Mutations in a minibinder against a Parcubacteria cupin domain

The target is a cupin type-2 domain-containing protein from the unclassified Parcubacteria group.

Target sequence: MYFHSSFESLAEQNQSFRKEVFTGSSAQIVLMSLLPNEDIGEEVHTDGSGKAFIDGSELELKENDILYIQRGAKHNVVNTSSEKMKLVSIYAPAEHPKGTVHQTKADALDAKH

Starting binder sequence: MEIRREKVERDGHNYEVVYYISDDSVKVEIYRDGELIEPMSFDVDEENKPFYISVAKLIAEAVIEQGGEVIVVPPRRNR

A model of the two together, with the target as the first chain:
Amino acid sequence: MYFHSSFESLAEQNQSFRKEVFTGSSAQIVLMSLLPNEDIGEEVHTDGSGKAFIDGSELELKENDILYIQRGAKHNVVNTSSEKMKLVSIYAPAEHPKGTVHQTKADALDAKH
Amino acid sequence: MEIRREKVERDGHNYEVVYYISDDSVKVEIYRDGELIEPMSFDVDEENKPFYISVAKLIAEAVIEQGGEVIVVPPRRNR
């Protein structure tokens, strides 16, 4: 089994806060769509367009950026722009159940229970 | 087509990572102790091919480390 697709098309077409699109034995691919000022799941600290927070450091994220977060690093990503932010997250190994779709962040928070 | 090969020893395992790079695709295959782990392939063009080569390399690193996350912010061409 293998994954083949256009990240640009999948990410742009995705309207869900979180949508799993591939879960294999060693990796998982998840699409994210963040509303303005929405974050993936950490506290909000804002300035600039998009921000990533990794172990207390802040990075600006923009189109064509790639961020590698090693195991054990605490992190969050915040959409600090006025437009939806489209991301692709690749987890190694999988973090979310196969078939996961969270239409909104509220749905994602409810699913923790 | 260009084929690049890398060998890595990590945590008692021997990995071989094979990249297949063409004008319209980048494919990565990861072998752990001779066994093919799930390969991945990306559609690319001249402009974004270097970006997806970097994505493929970081995915391979995350898989070899058996822990990690790669976050990709794709270019938005049709705003």

All structures and effects described here are computed by prediction rather than measured, and real binding may differ.

The first step, Glu61→Lys in the binder's helix, is predicted to improve binding. Both side chains lie against target Tyr68, so the reversed charge has no obvious new partner. The gains appear elsewhere: binder Lys27 reaches target Tyr2, and binder Asp43 forms a backbone hydrogen bond with target Ser5 and touches Ser6. The benefit may therefore be indirect. The Lys61 variant becomes the parent sequence.

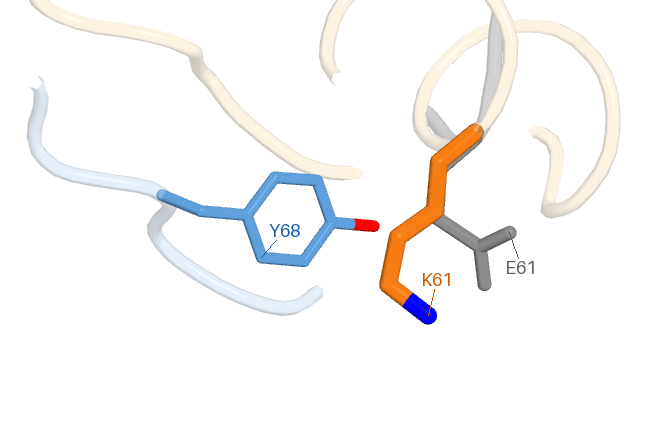
Glu61→Lys beside target Tyr68, with the old side chain in gray, the new one in orange and target residues in blue. Dashes in these pictures mark polar contacts in a single prediction; a bond that most other predictions lack is treated as absent in the text.

With Lys27→Met in strand 3 and Val63→Phe in the helix, predicted affinity decreases. Met27 does not hold the contact that lysine made with target Tyr2. Phe63 leans on target Ser26, which valine only grazed, but binder Met40 loses target Phe22 and binder Val70 loses target Tyr68. The bulky ring may disturb the neighboring packing, although either mutation could be responsible. Neither is kept.

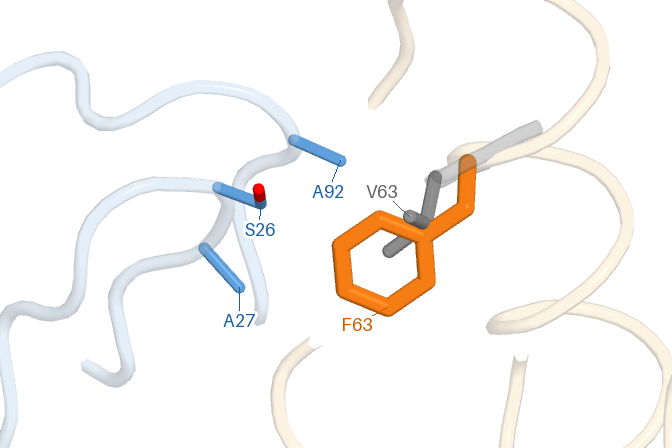
Val63→Phe with target Ser26, Ala27 and Ala92.

Next come Pro39→Ser, Val73→Met, Pro75→Arg and Arg76→Asn, which together are predicted to improve binding. Ser39, in strand 4, preserves the backbone bond to target Phe3. Met73, in strand 5, keeps valine's contacts, including target Leu61 and Leu87, and its longer nonpolar side chain also reaches Met85. In the binder's tail, Arg75 adds a salt bridge to target Glu8, while Asn76 retains the backbone bond to target Glu63. The extra packing and the charge pair are plausible contributors, but neither is tested alone. All four mutations enter the parent sequence.

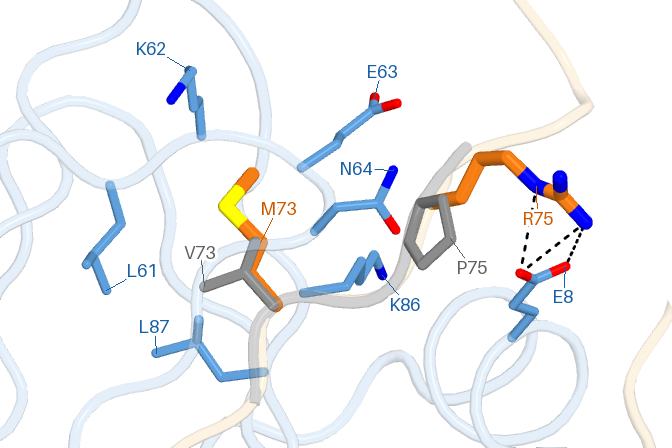
Val73→Met and Pro75→Arg with target Glu8, Leu61, Glu63, Asn64 and Leu87.

Combining Asp43→Asn, Ile59→Met, Ala62→Pro and Glu65→Lys lowers predicted affinity sharply. Asn43 binds target His4 and Ser5 much as aspartate did, and Met59 still meets target Ile90. Pro62 gains contact with target Tyr68 and Ala92, but proline lacks the amide hydrogen a helix needs and may distort it. Lys65 gives up glutamate's hydrogen bond to target Tyr68, and binder Leu58 loses that ring too, suggesting a helix that sits less well. The set is discarded.

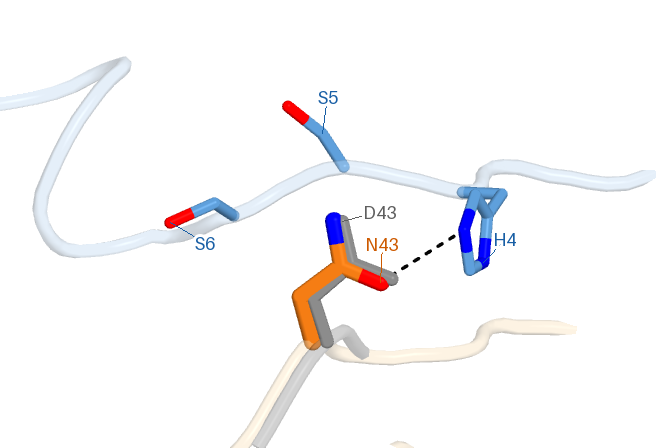
Asp43→Asn with target His4, Ser5 and Ser6.

Predicted affinity increases with Asp43→Val in strand 4 and Phe51→Leu in the helix. Val43 gives up the hydrogen bond to target His4 but keeps the backbone pairing with Ser5 and the contact with Ser6, and neighboring binder Phe42 now reaches target Phe3. Valine favors strand conformations, which might steady this edge. Leu51 still covers target Asn64 and Ile66, letting go of Asp65. Both mutations join the parent sequence, their separate contributions unresolved.

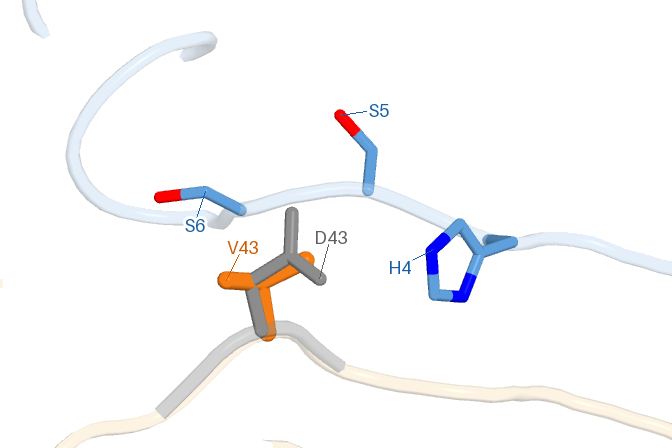
Asp43→Val with target His4, Ser5 and Ser6.

Glu38→Asp, Phe42→Asp, Leu51→Ile and Val70→Leu are together predicted to impair binding severely. The binder can no longer be placed reliably, so there are no new contacts to interpret. In the parent sequence, Glu38 holds the target loop at Ser26 and Ala27, Phe42 meets target Phe3 and Phe7, Leu51 covers target Ile66, and Val70 rests on target Tyr68 and Ile90. Putting a charge among the phenylalanines is the most suspect change chemically, though that is an inference. None is carried forward.

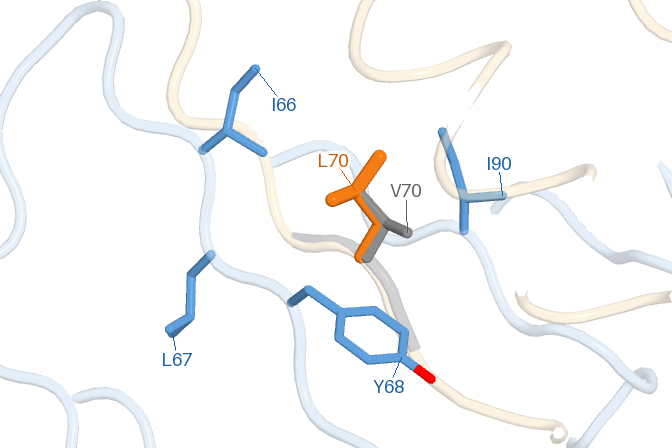
Val70→Leu with target Ile66, Leu67, Tyr68 and Ile90.

The step combining Glu38→Thr, Gly68→Phe, Val70→Leu and Arg75→His gives a large decrease in predicted affinity. The shorter Thr38 loses the hydrogen bonds to the backbone of target Ser26 and Ala27. His75 trades the salt bridge with target Glu8 for a hydrogen bond to Glu63. In strand 5, Phe68 adds contact with target Arg71, and Leu70 has the same partners as valine. The lost polar contacts could matter, as could crowding by the larger residues. The parent sequence stands.

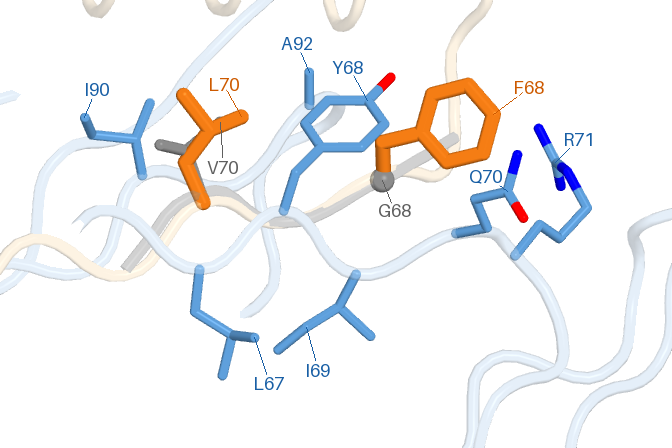
Gly68→Phe and Val70→Leu with target Tyr68, Arg71, Ile90 and Ala92.

Phe42→Asp paired with Ile71→Phe is predicted to impair binding. Asp42 finds a hydrogen bond to the backbone of target Phe7 but loses Phe3, a poor exchange, presumably, in an aromatic patch. Phe71 spreads across target Ile40, Leu67, Ile69, His75 and Ser89 while leaving Leu87. Meanwhile binder Glu69 loses its bond to target Ser89, and binder Pro74 parts from target Phe7 and Val88, so the larger ring may gain its contacts at its neighbors' expense. Both mutations are dropped.

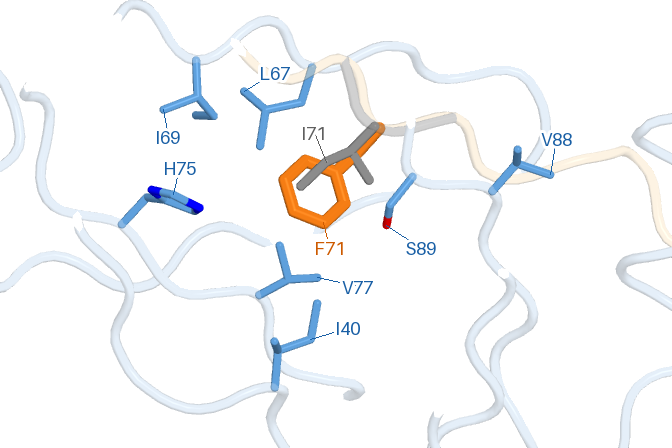
Ile71→Phe with target Ile40, Leu67, Ile69, His75 and Ser89.

Predicted affinity falls steeply with Leu51→Lys and Ile71→Ala. Lys51 adds hydrogen bonds to target Asn64 and still touches Ile66, though it brings a charge next to that nonpolar side chain. Ala71 keeps the backbone bond to target Leu67 but is too short to reach Ile69 and Leu87. This probably leaves a hydrophobic gap for which the new polar contacts cannot compensate, and the pair is set aside.

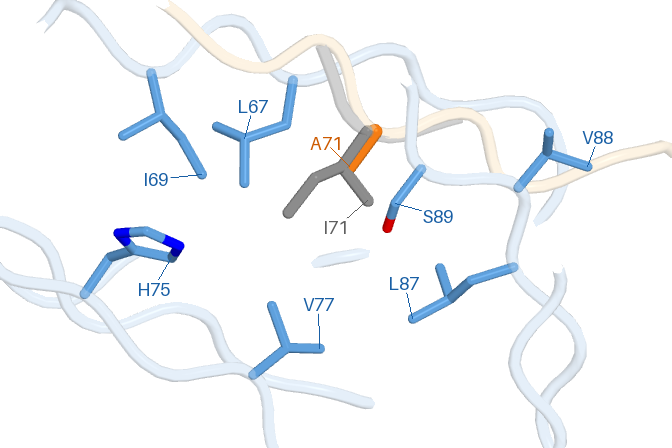
Ile71→Ala with target Leu67, Ile69 and Leu87.

Glu38→Asp returns alongside Tyr52→Leu in the helix, and predicted affinity decreases. Asp38 hydrogen bonds well to the target loop from Ser25 to Ala27, but no longer reaches Phe22, and binder Ile37 loses its backbone bond to target Ser26. Leu52 stays against target Phe7, replacing an aromatic partner with a smaller aliphatic one. The contacts do not clearly assign the cost to either mutation, and neither is retained.

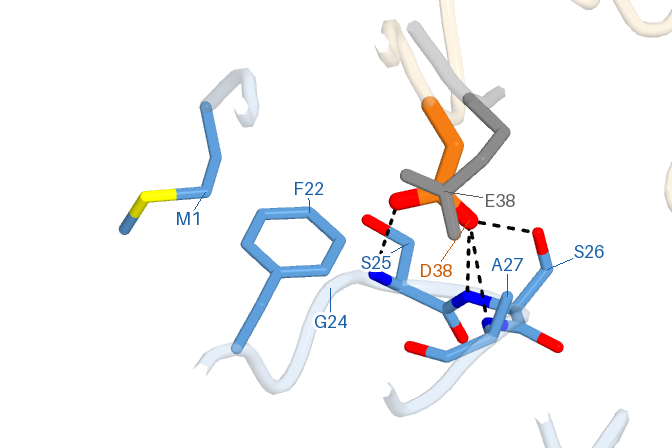
Glu38→Asp with target Phe22, Gly24, Ser25, Ser26 and Ala27.

At the entrance to strand 5, Gly67→Met and Glu69→Ile are predicted to impair binding. Met67 adds contact with target Gln70 and a backbone bond to Arg71. Ile69 of the binder maintains strand pairing and still touches target Tyr91, but cannot make glutamate's hydrogen bonds to target His75 and Ser89. That polar site seems to prefer an acceptor, although losing the glycine's flexibility could also cost something. The parent sequence is unchanged.

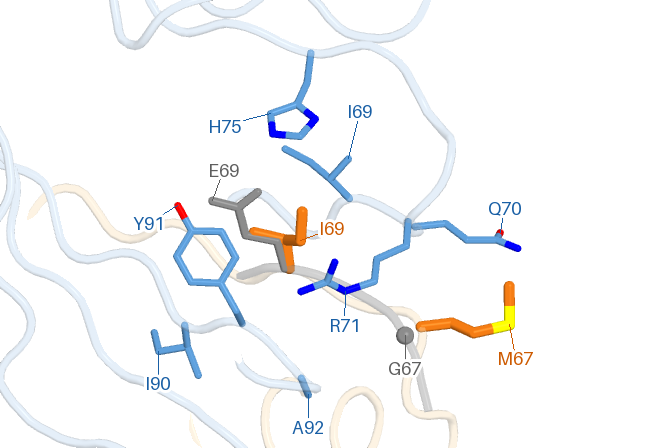
Gly67→Met and Glu69→Ile with target Gln70, Arg71, His75, Tyr91 and Ala92.

Ile71→Pro with Met73→Gln brings a large drop in predicted affinity. Pro71 retains a backbone bond to target Leu67 but loses Leu87, and its constrained ring is generally ill suited to the middle of a strand. Gln73 resembles methionine in length, yet its polar tip no longer engages target Leu61 or Met85. Both changes plausibly weaken the strand's hydrophobic grip, and both are rejected.

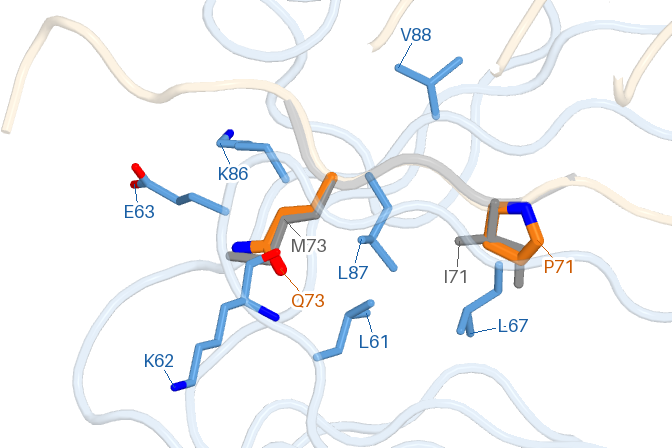
Ile71→Pro and Met73→Gln with target Leu61, Lys62, Glu63, Leu67 and Leu87.

Val43→Pro and Arg75→Asp reduce predicted affinity. Pro43 still touches target Ser5 and Ser6, but the backbone bond to Ser5 disappears, as expected for a residue with no amide hydrogen. Binder Ser41 loses its own bond to that serine. Asp75 abandons the salt bridge with target Glu8 and sits near the like charge of Glu63. Either frayed pairing or repulsion could explain the result, and the pair is not kept.

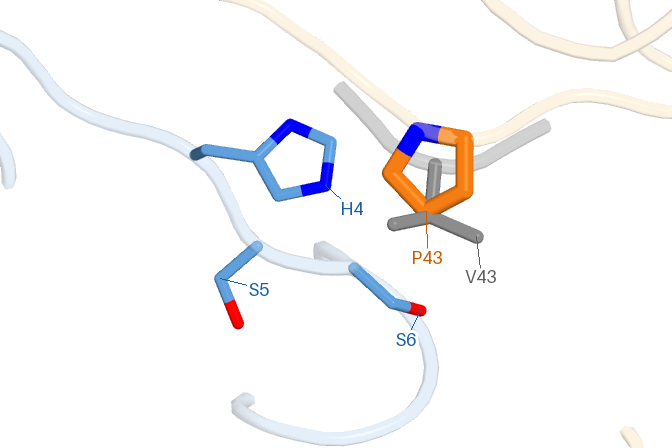
Val43→Pro with target His4, Ser5 and Ser6.

The combination of Met40→Ser and Arg75→Trp is predicted to impair binding greatly. Met40 extends from strand 4 into a hydrophobic cluster of target Phe3, Phe22 and Ile29, which the small, polar serine hardly reaches. Trp75 lies against target Asn64 and gives up the salt bridge to Glu8. Binder Arg77 takes over that charge pairing, which makes the vacated cluster the likelier problem. The parent sequence remains.

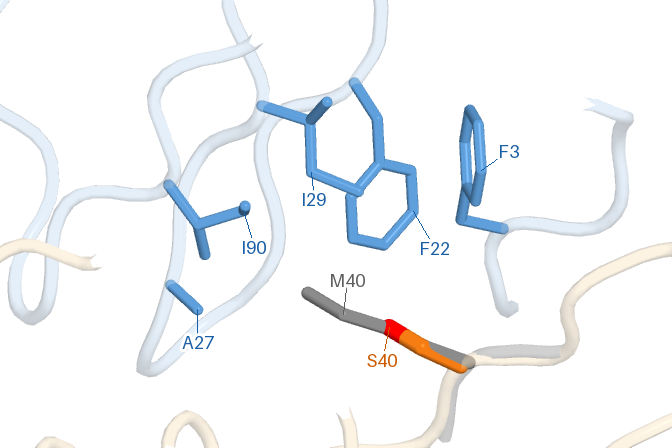
Met40→Ser with target Phe3, Phe22 and Ile29.

With Glu38→Gln, Ser39→Thr, Val43→Thr and Pro74→Lys, predicted affinity decreases markedly. Gln38 keeps the bonds to the target loop but loses Phe22. Both threonines preserve strand pairing, and Thr43 adds a hydrogen bond to target His4. Lys74 forms a salt bridge with target Glu8 and bonds to Asn64 and Lys86, but leaves Phe7 and Val88, against which proline nestled. Binder Met40 and Phe42 also lose target Phe3. Polar gains apparently fail to replace the nonpolar packing, and the set is dropped.

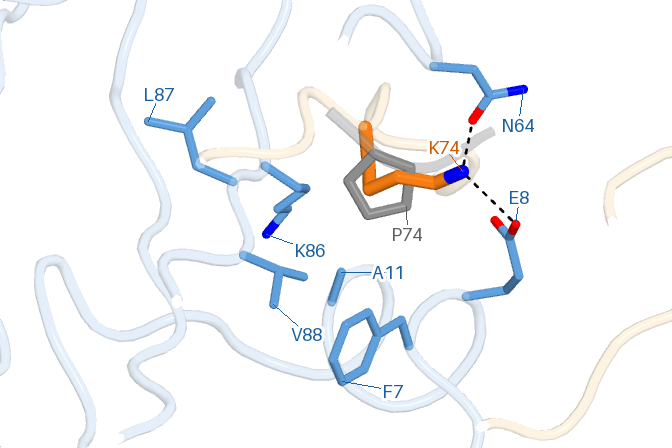
Pro74→Lys with target Phe7, Glu8, Asn64, Lys86 and Val88.

Glu38→Asn, Ser39→Met, Ser41→Leu and Val63→His are predicted to weaken binding substantially. Asn38 only brushes the target loop. Met39 loses the backbone bond to target Phe3, and Leu41 loses those to Phe3 and Ser5, along with serine's hydrogen bond to His4. His63 adds contact with target Ala92, but binder Met40 shifts away from target Phe3 and Phe22. Strand 4 appears to peel off the target, and none of these mutations is adopted.

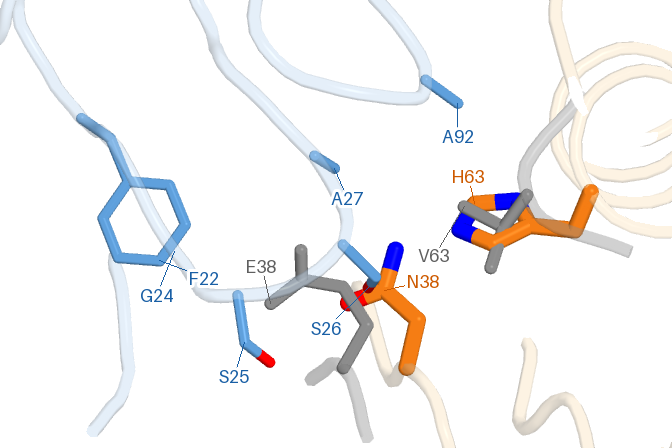
Glu38→Asn and Val63→His with target Phe22, Ser26, Ala27 and Ala92.

Pairing Glu38→Asn with Ile59→Leu leaves predicted affinity essentially unchanged. Asn38 replaces glutamate's broader contacts with a hydrogen bond to target Ser26, and Leu59 only skims target Ile90, which binder Val70 also loses. The contacts look thinner than the outcome would suggest. Glutamate at 38 thus seems dispensable, and the previous step's loss probably owes more to its other mutations. With no gain, the parent sequence stays.

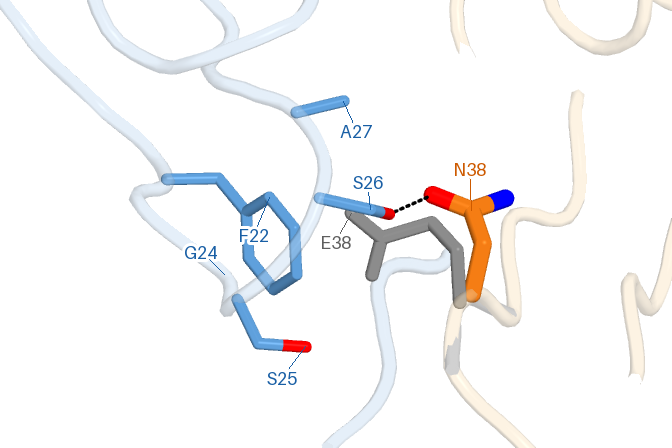
Glu38→Asn with target Phe22, Ser25, Ser26 and Ala27.

Predicted affinity decreases with Phe42→Tyr, Leu51→Phe, Glu69→Met and Ile71→Leu. Tyr42 keeps target Phe7 but loses Phe3, while Phe51 regains the starting design's contact with target Asp65. Met69 lies against target His75 and Ser89 without hydrogen bonding to them, again suggesting that the site prefers a polar partner. Leu71 keeps target Leu87 and exchanges Ile69 for Leu67 and Ser89. The cost cannot be apportioned, and all four are discarded.

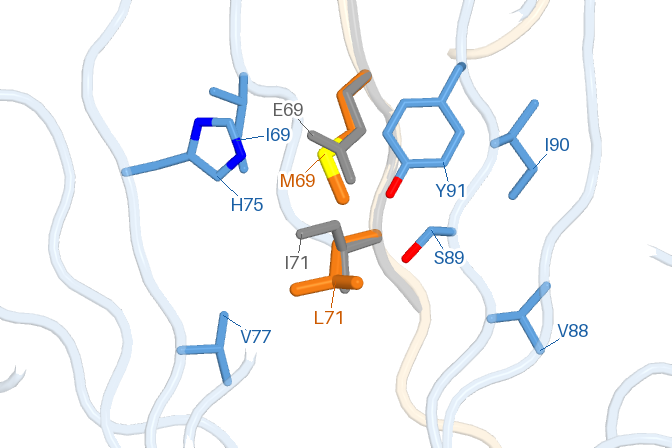
Glu69→Met and Ile71→Leu with target Ile69, His75, Ser89 and Tyr91.

On its own, Gly68→Tyr is predicted to impair binding. The backbone bond to target Ala92 persists, the ring touches target Gln70, and neighboring binder residues gain hydrogen bonds, so the contacts do not explain the decrease. Glycine may allow a backbone shape at the start of strand 5 that an aromatic residue resists, which would also fit the earlier result involving Phe68. The glycine is retained.

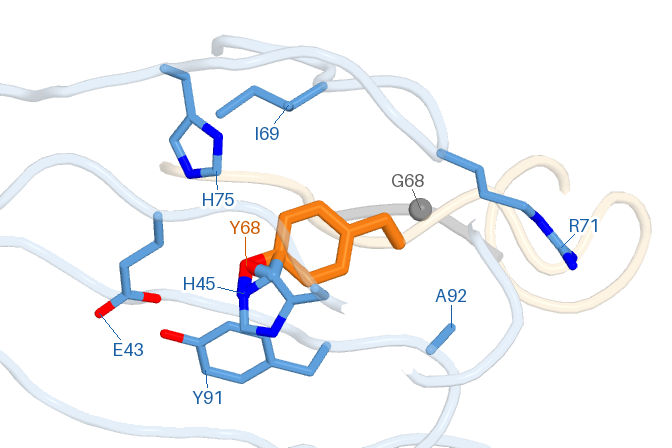
Gly68→Tyr with target Arg71, His75, Tyr91 and Ala92.

The best design overall is the parent sequence reached at the fifth step, carrying Pro39→Ser, Asp43→Val, Phe51→Leu, Glu61→Lys, Val73→Met, Pro75→Arg and Arg76→Asn. Its interface is modelled with confidence, and its predicted affinity is much higher than that of the starting design.

Final binder sequence: MEIRREKVERDGHNYEVVYYISDDSVKVEIYRDGELIESMSFVVDEENKPLYISVAKLIAKAVIEQGGEVIVMPRNRNR

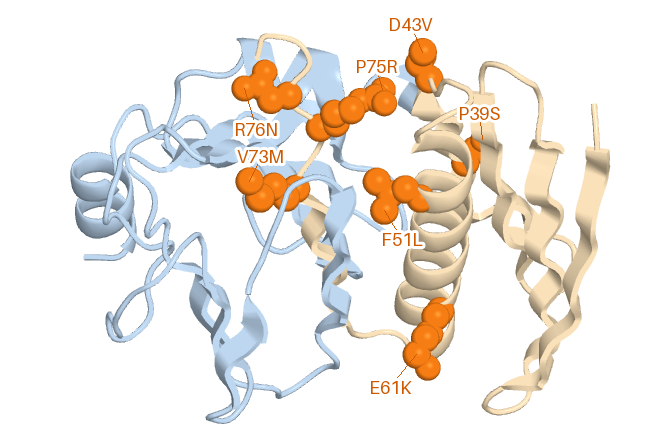
The whole final complex, with the target in pale blue, the binder in pale orange and the side chains that differ from the start as orange spheres.

For this target, the predictions favor a binder that pairs two strands with the target's backbone and fills the nonpolar surfaces around them. Since most mutations come in groups, the preferences at individual positions are largely inferred. Strand 4 pairs with target Phe3 and Ser5, favoring serines at 39 and 41 and valine at 43. Between them it needs sizeable hydrophobic side chains: Met40 for target Phe3, Phe22 and Ile29, and Phe42 for target Phe3 and Phe7.

Strand 5 does best with glycines at its entrance, Glu69 to hydrogen bond with target His75 and Ser89, and then a nonpolar run. Val70 meets target Tyr68 and Ile90, Ile71 meets target Ile69 and Leu87, Met73 reaches target Leu61 and Met85, and Pro74 fits against target Phe7 and Val88. In the helix, the favored residues are Leu51 over target Ile66, Tyr52 against target Phe7, and Lys61 beside target Tyr68. The tail faces target Glu8, Glu63 and Glu83, where positive residues such as Arg75 are suitable.

The predictions disfavor proline within the paired strands or the helix, small or charged replacements at the hydrophobic positions, an aromatic ring at 68, nonpolar residues at 69 and an acid at 75. Extra contacts are no guarantee of higher predicted affinity, particularly when they come at the expense of strand pairing or hydrophobic packing.